# Swapping side chains on a minibinder for a PIN family protein

The target is a putative PIN family toxin component of a toxin-antitoxin system from Pseudomonadota.

Target sequence: MRWVLDTNVIVAAFRSRDGASNQILRHAIDQRFDLLLSTALFLEYEAVLKRDEIRAVPRHSLSDVDRIMASIAALATPVDILFRTRPRLRDAGDEMILEVALNGMASAIVTHNLRDFETHPPPECEVLVPRVALEKLIK

Starting binder sequence: MKAKREEKRYKRFLKRWMRRFAAVVRLLVRSEDEELKKARRRVLKYVPEGKRIIEEEYERRRR

The predicted pose of the binder on its target:
């Protein structure tokens, strides 16, 4: 299984140890799926997790963020962006997710916001909320 | 049985980590865009610490 995680899933995993998003990242350590990332998406995760409002609940240091980013870097499968999605009128974060999914031939995009990706998903790519994605890992 | 399972996961992690590291280095070498090279070098700085963190987790699981 080749998956792209939307930034909001990484944020949710960072904020709650008991949630489905956190459990999904723990399954990456167990190598239950291939975590797909581009350089741009990796840096987006870092930038978002380092925002003061994101680190406030629960309270995390910048060093805590660096440790999480290091773990992700060691586990992630890098994707080279050869095909770009159509830009314009769309959130740049959503474009980064679609680009990784297209270029990495993702089987799923995991997101809290299904509507962001339902219009034109990549071929043979599901769009899943974290609870549903976690169910596929447990089976 | 537990120790054998975690040893198998560790060997698989090391094999995949080597492939992932080689892929990132290849992307860096192929890049002609200096901003992209700079961004990729920043990502590569995380990788040794990340490997240690994951190895420590596998060691913790074996104990």
């Amino acid at each position: 299984m080749r998956w792209v995680l939307d930034t909001n899933v990484i944020v949710a995993a960072f904020r709650s140890r008991d949630g489905a998003s956190n459990q999904i990242l723990r399954h990456a350590i167990d190598q239950r799926f291939d975590l797909l990332l581009s350089t741009a998406l990796f840096l987006e995760y870092e930038a978002v997790l380092k925002r003061d409002e994101i680190r406030a609940v629960p309270r995390h240091s910048l060093s805590d963020v660096d440790r999480i980013m290091a773990s992700i870097a060691a586990l992630a499968t890098p994707v080279d962006i050869l095909f770009r999605t159509r830009p314009r009128l769309r959130d740049a974060g959503d474009e980064m997710i679609l680009e990784v999914a297209l270029n990495g031939m993702a089987s799923a995009i995991v997101t809290h916001n299904l509507r962001d990706f339902e219009t034109h998903p990549p071929p043979e790519c599901e769009v899943l909320v974290p609870r549903v994605a976690l169910e596929k890992l447990i089976k | 049985m537990k120790a054998k399972r975690e040893e198998k996961r560790y060997k698989r992690f090391l094999k995949r980590w080597m492939r992932r590291f080689a892929a990132v280095v290849r992307l860096l070498v192929r890049s002609e865009d200096e901003e992209l090279k700079k961004a990729r070098r920043r990502v590569l700085k995380y990788v040794p610490e990340g490997k240690r963190i994951i190895e420590e987790e596998y060691e913790r699981r074996r104990r």

All structures and effects described here are computed predictions, plausible but untested by experiment.

1. Problem: What does Trp17His do in the binder's first helix? Solution: The variant is predicted to bind far more weakly. Tryptophan rests against target Ala74, whereas with histidine the model finds no reliable placement for the binder. The smaller, more polar ring probably covers this nonpolar spot poorly.

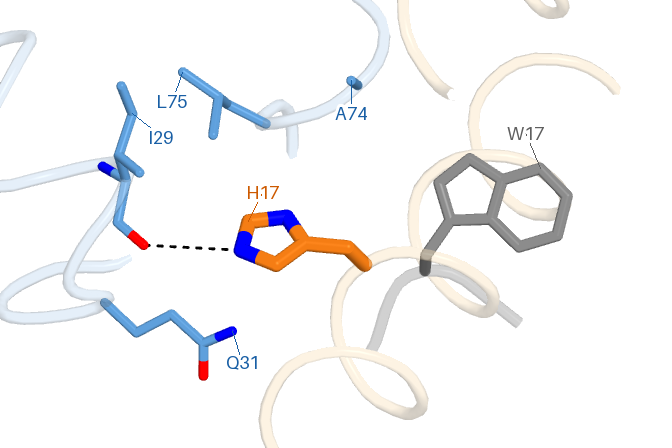
Trp17His near target Ala74 and Leu75, with the old side chain gray, the new one orange and target residues blue. Here and below, any dashes link polar atoms that lie close in one sampled model; some don't hold up in repeat predictions, and the text doesn't count them.

2. Problem: How does Phe13Leu, a turn earlier, fare? Solution: Predicted binding is much weaker. Phenylalanine lies against target Ala74 and Leu75, and with leucine the complex becomes uncertain. Both are hydrophobic, so the ring's size or flat shape seems to matter.

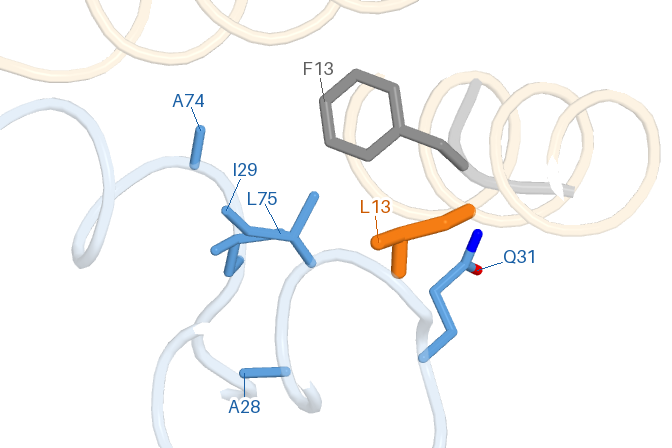
Phe13Leu near target Ala74 and Leu75.

3. Problem: What about Phe13Leu+Arg16Leu? Solution: This variant is also predicted to bind far more weakly. Besides losing the ring, it gives up an arginine that touches target Gln31 and forms a salt bridge with Asp34. No dependable structure emerges, but Phe13Leu does that alone, so Arg16Leu cannot be judged.

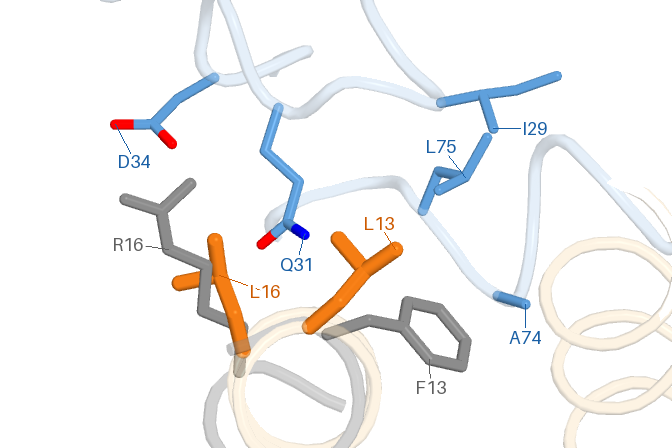
Phe13Leu+Arg16Leu near target Gln31, Asp34 and Leu75.

4. Problem: What follows from the charge reversal Arg16Glu? Solution: Expected affinity falls sharply. The binder's position is no longer well defined, plausibly because an attraction to target Asp34 becomes a repulsion between acids.

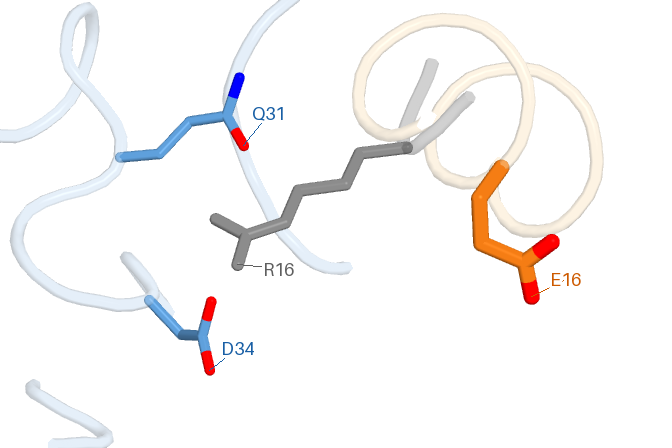
Arg16Glu near target Gln31 and Asp34.

5. Problem: How does Arg20Thr, in the first helix, compare? Solution: The variant is predicted to bind about as tightly, and the starting sequence remains the working design. Arginine hydrogen bonds to the backbone of target Ala74 and Leu75. Threonine bonds to the Ala76 backbone instead and still touches Pro78, although binder Val24 loses contact with that proline. The new bond may compensate for the old ones.

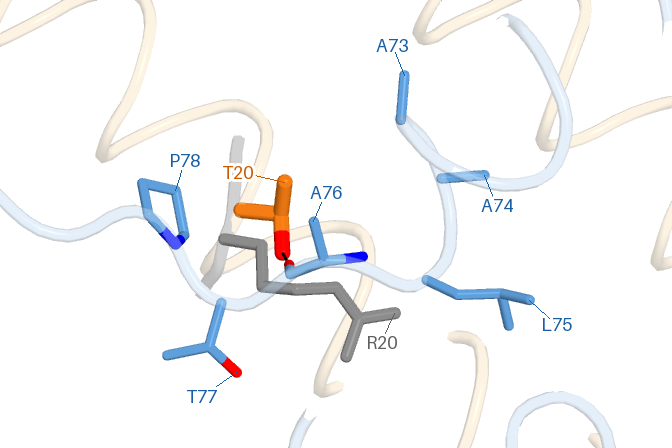
Arg20Thr beside the target stretch from Ala73 to Pro78.

6. Problem: What happens with Arg16Asn+Arg40Tyr, a swap in each helix? Solution: The variant is predicted to bind more tightly and becomes the working design. Asn16 hydrogen bonds to target Gln31, and Tyr40 keeps the arginine's contact with target Thr39, while the salt bridges to Asp34 and Asp80 disappear. Binder Phe13 and Arg20 now also reach Gln31, binder Arg9 loses its bond there, and binder Leu27 meets target Pro78. A better overall fit may outweigh the lost charge pairs, but neither swap can be credited separately.

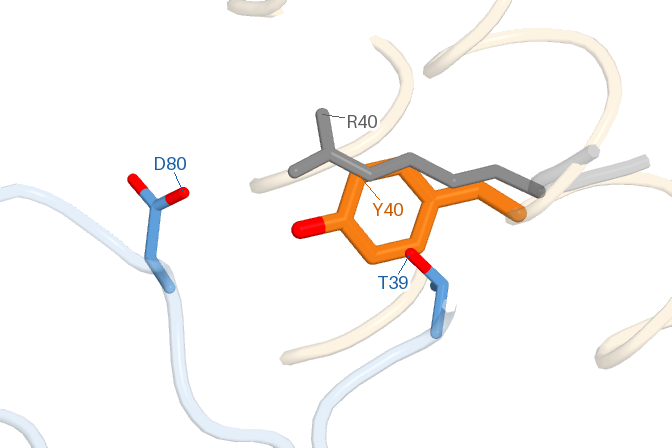
Arg40Tyr near target Thr39 and Asp80.

7. Problem: What is the effect of Tyr46Phe in the second helix? Solution: Much weaker binding is predicted. Tyrosine nestles among target Phe42, Met69 and Ala70 and hydrogen bonds to target Glu46 and Asp66. Phenylalanine lacks only the hydroxyl, yet the model cannot settle on a complex, which suggests those bonds are important.

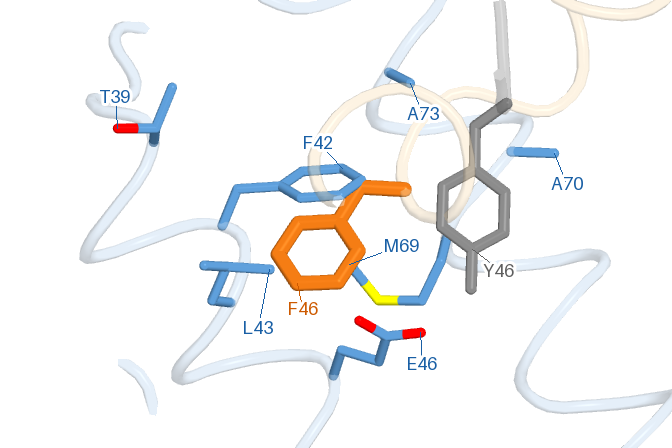
Tyr46Phe among target Phe42, Glu46, Met69 and Ala70.

8. Problem: How does Arg42Lys+Ile53Gln fare along the same helix? Solution: It is predicted to bind far more weakly, with no trustworthy docking. In the working design, Arg42 touches target Leu43 and pairs with target Glu46, while Ile53 leans on target Arg67. Lysine keeps the charge, whereas glutamine makes a nonpolar contact polar, but this variant cannot separate their effects.

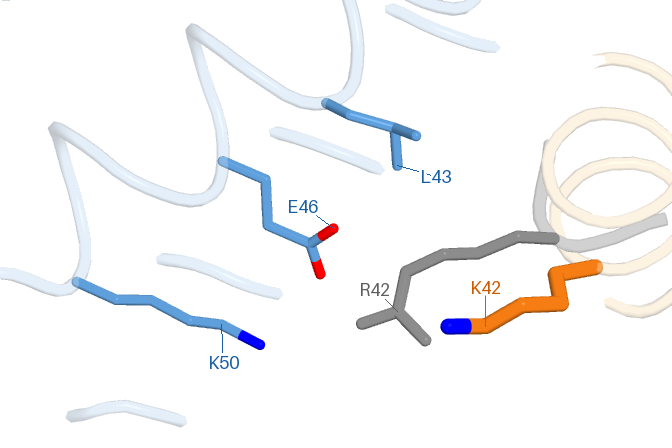
Arg42Lys near target Leu43, Glu46 and Lys50.

9. Problem: What does Val43Ile do in the second helix? Solution: Predicted affinity is essentially unchanged, so valine stays. Isoleucine retains the contact with target Phe42 and adds Thr39, which binder Leu36 now touches too. Binder Arg42 comes away from target Leu43, perhaps offsetting the gain.

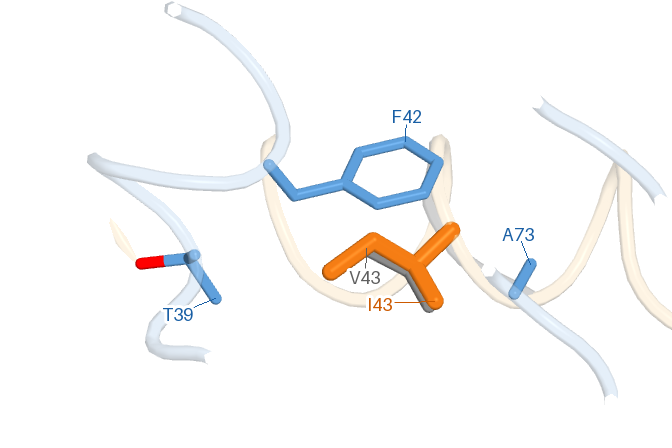
Val43Ile near target Thr39 and Phe42.

10. Problem: And Arg42Glu? Solution: The model predicts far weaker binding and offers no reliable arrangement. Arginine pairs with target Glu46 despite the nearby positive charge of target Lys50. Glutamate would repel Glu46, apparently costing more than any attraction to Lys50 returns.

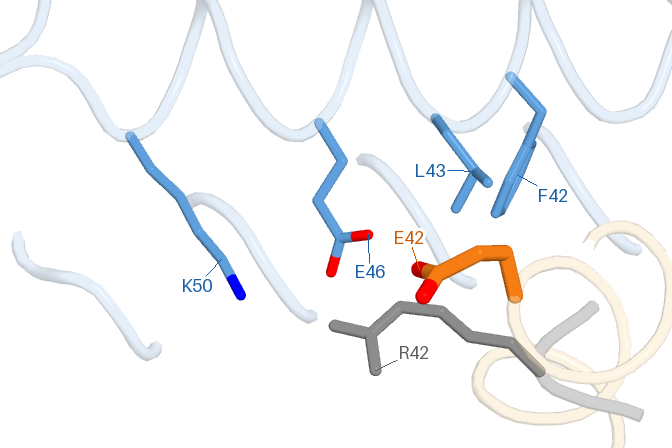
Arg42Glu near target Glu46 and Lys50.

11. Problem: What comes of Arg20His+Leu27Arg in the first helix? Solution: The variant is predicted to bind about equally well and is not carried forward. His20 gives up the arginine's hydrogen bonds to target Gln31 and the Leu75 backbone but, like threonine, finds the Ala76 backbone. Arg27 keeps the leucine's contacts with target Pro78 and Asp80 and adds a salt bridge to the latter. The swaps may each be neutral or may cancel.

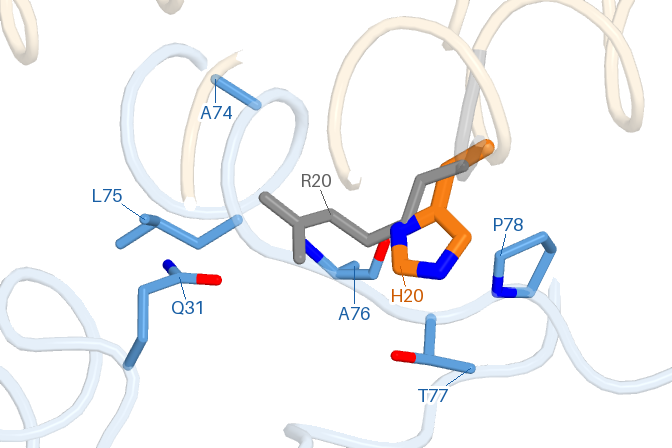
Arg20His near target Gln31, Leu75, Ala76 and Pro78.

12. Problem: How does Val47Phe, in the second helix, compare? Solution: Binding is expected to weaken greatly. Valine sits against target Ala73, and phenylalanine leaves the binder without a clear placement. The site probably has too little room for a ring.

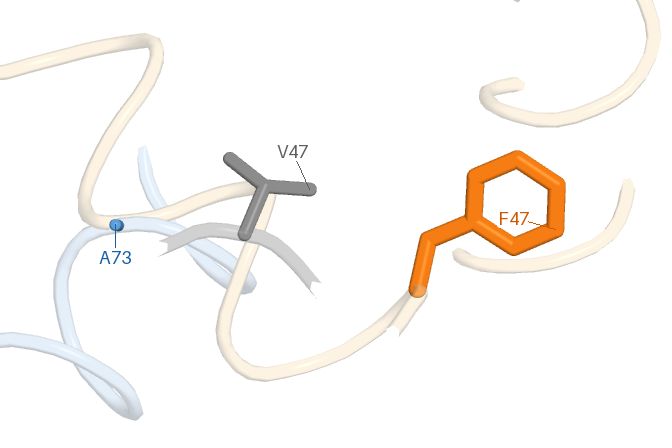
Val47Phe beside target Ala73.

13. Problem: What does Val24Phe do in the first helix? Solution: Tighter binding is predicted, and this variant becomes the working design. Valine touches only target Pro78, while phenylalanine reaches Ala76 as well. Aromatic rings pack well against proline, and the broader nonpolar cover may explain the gain.

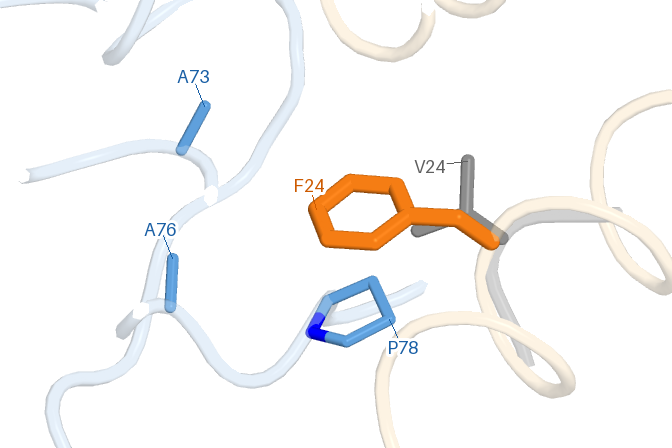
Val24Phe near target Ala76 and Pro78.

14. Problem: What about Tyr46Asn? Solution: It is predicted to bind much more weakly, and the complex is again uncertain. Asparagine can hydrogen bond but is probably too short to reach target Glu46 and Asp66 while covering Phe42 and Met69. Taken with Tyr46Phe, this suggests a need for a ring and a hydroxyl together.

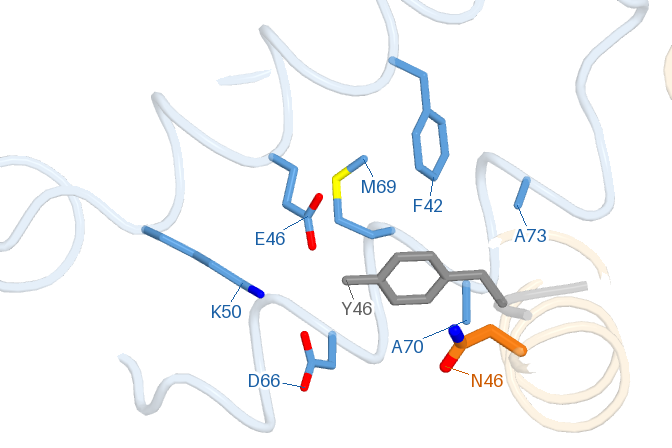
Tyr46Asn among target Phe42, Glu46, Asp66 and Met69.

15. Problem: How does Arg20Tyr fare? Solution: Predicted affinity drops steeply. Tyrosine lies along target Ala76 to Pro78 and hydrogen bonds to Thr77, but the arginine's bonds to Gln31 and the target backbone are gone. Binder Ala23 and Leu27 leave target Pro78, and binder Phe24 leaves Ala76, despite new contacts from binder Arg9 and Phe13. Threonine and histidine both keep a backbone bond, so the bulkier ring may be unseating this part of the helix.

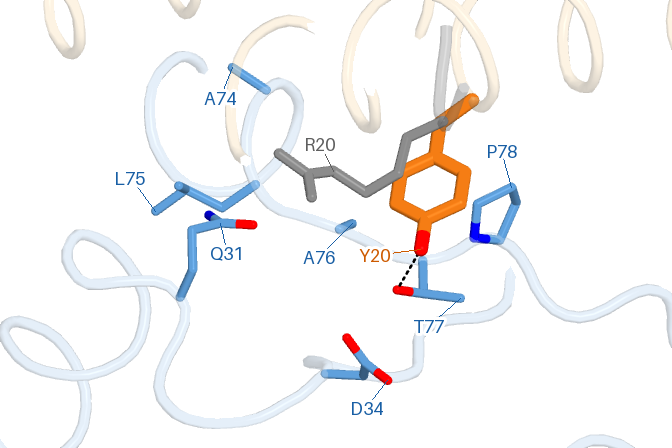
Arg20Tyr near target Ala76, Thr77 and Pro78.

16. Problem: What is the effect of Arg12Leu in the first helix? Solution: Predicted binding hardly changes, and the swap is not kept. Arginine only grazes target Gln31, whereas leucine rests against it. Binder Phe24 loses target Ala76, so either the changes balance or neither contact counts for much.

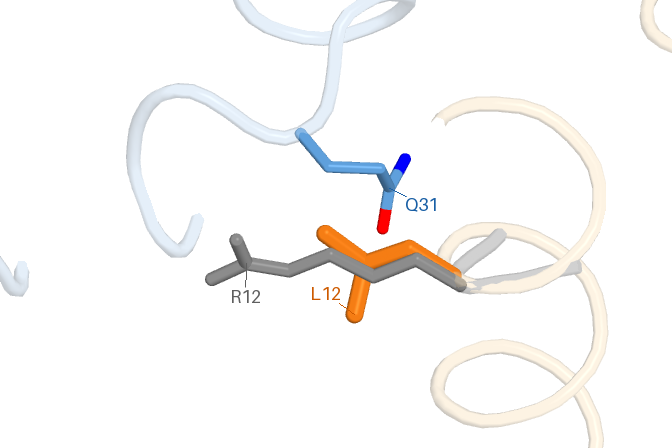
Arg12Leu beside target Gln31.

17. Problem: What happens with Arg9Ile+Arg42Lys? Solution: The variant is predicted to bind about as tightly as the working design, which stays. Ile9 makes fuller contact with target Asp30 than arginine does, while binder Phe24 again loses target Ala76. Lys42 preserves the contact with target Leu43 and the salt bridge to Glu46. This points to Ile53Gln as the likelier culprit in variant 8, although the surrounding sequences differ.

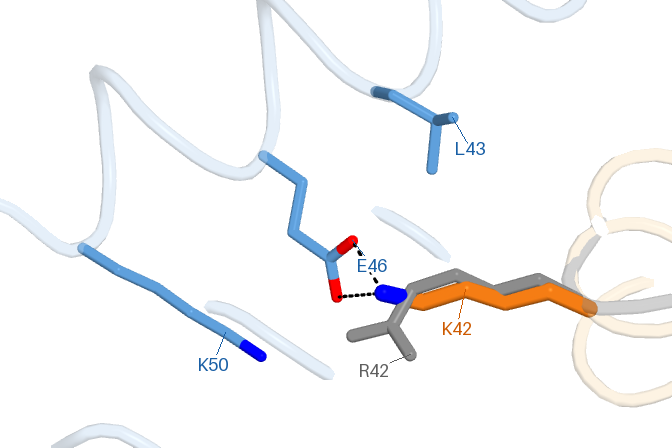
Arg42Lys near target Leu43, Glu46 and Lys50.

18. Problem: How does Val43Ala+Glu49Asn compare in the second helix? Solution: Far weaker binding is predicted, with no reliable complex. Val43 meets target Phe42, and Glu49 lies against target Ala70. Shortening either side chain could loosen the packing, and asparagine is less suited to a helix, but the responsible swap is unknown.

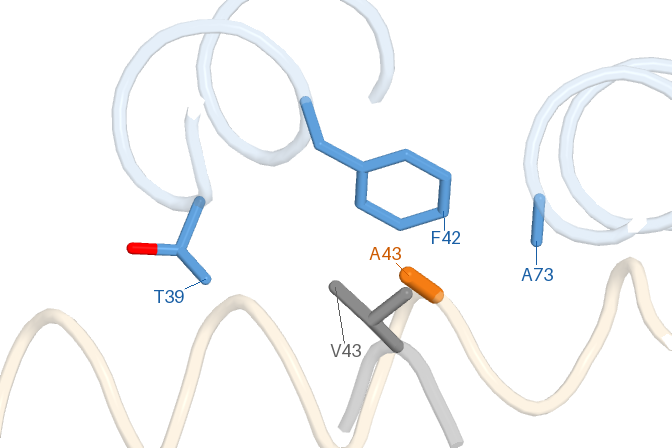
Val43Ala near target Thr39 and Phe42.

The best design overall carries Arg16Asn+Val24Phe+Arg40Tyr and is predicted to bind far more tightly than the starting binder.

Final sequence: MKAKREEKRYKRFLKNWMRRFAAFVRLLVRSEDEELKKAYRRVLKYVPEGKRIIEEEYERRRR

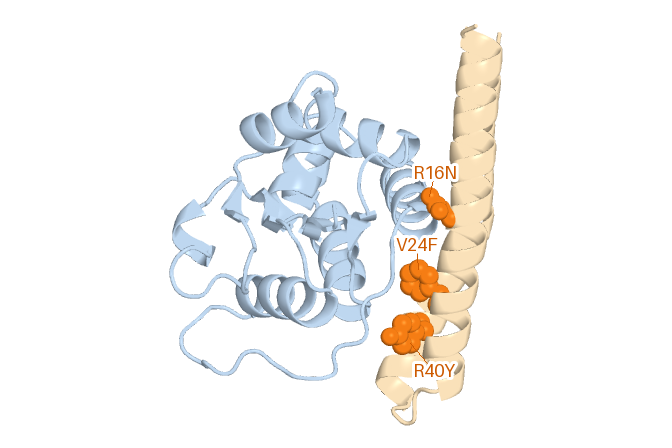
The final complex, with the target pale blue, the binder pale orange and side chains that differ from the start shown as orange spheres.

On the binder's first helix, the predictions favor aromatic side chains over the target's nonpolar stretch from Ala74 to Pro78: Phe13 on Leu75, Trp17 on Ala74, and Phe24 on Ala76 and Pro78. Binder position 20 accepts arginine, threonine or, in a paired swap, histidine, each bonding to the target backbone. Asn16 and Tyr40 are favored as a pair, facing target Gln31 and Thr39.

On the second helix, the predictions favor Tyr46, whose ring packs while its hydroxyl reaches the target's acids, and a positive residue at 42 opposite target Glu46. They also favor valine or isoleucine at 43, a compact residue at 47 and, less certainly, keeping Ile53.

The swaps to avoid, by these predictions, are acids at binder positions 16 and 42, smaller side chains at 13, 17 and 46, tyrosine at 20 and phenylalanine at 47.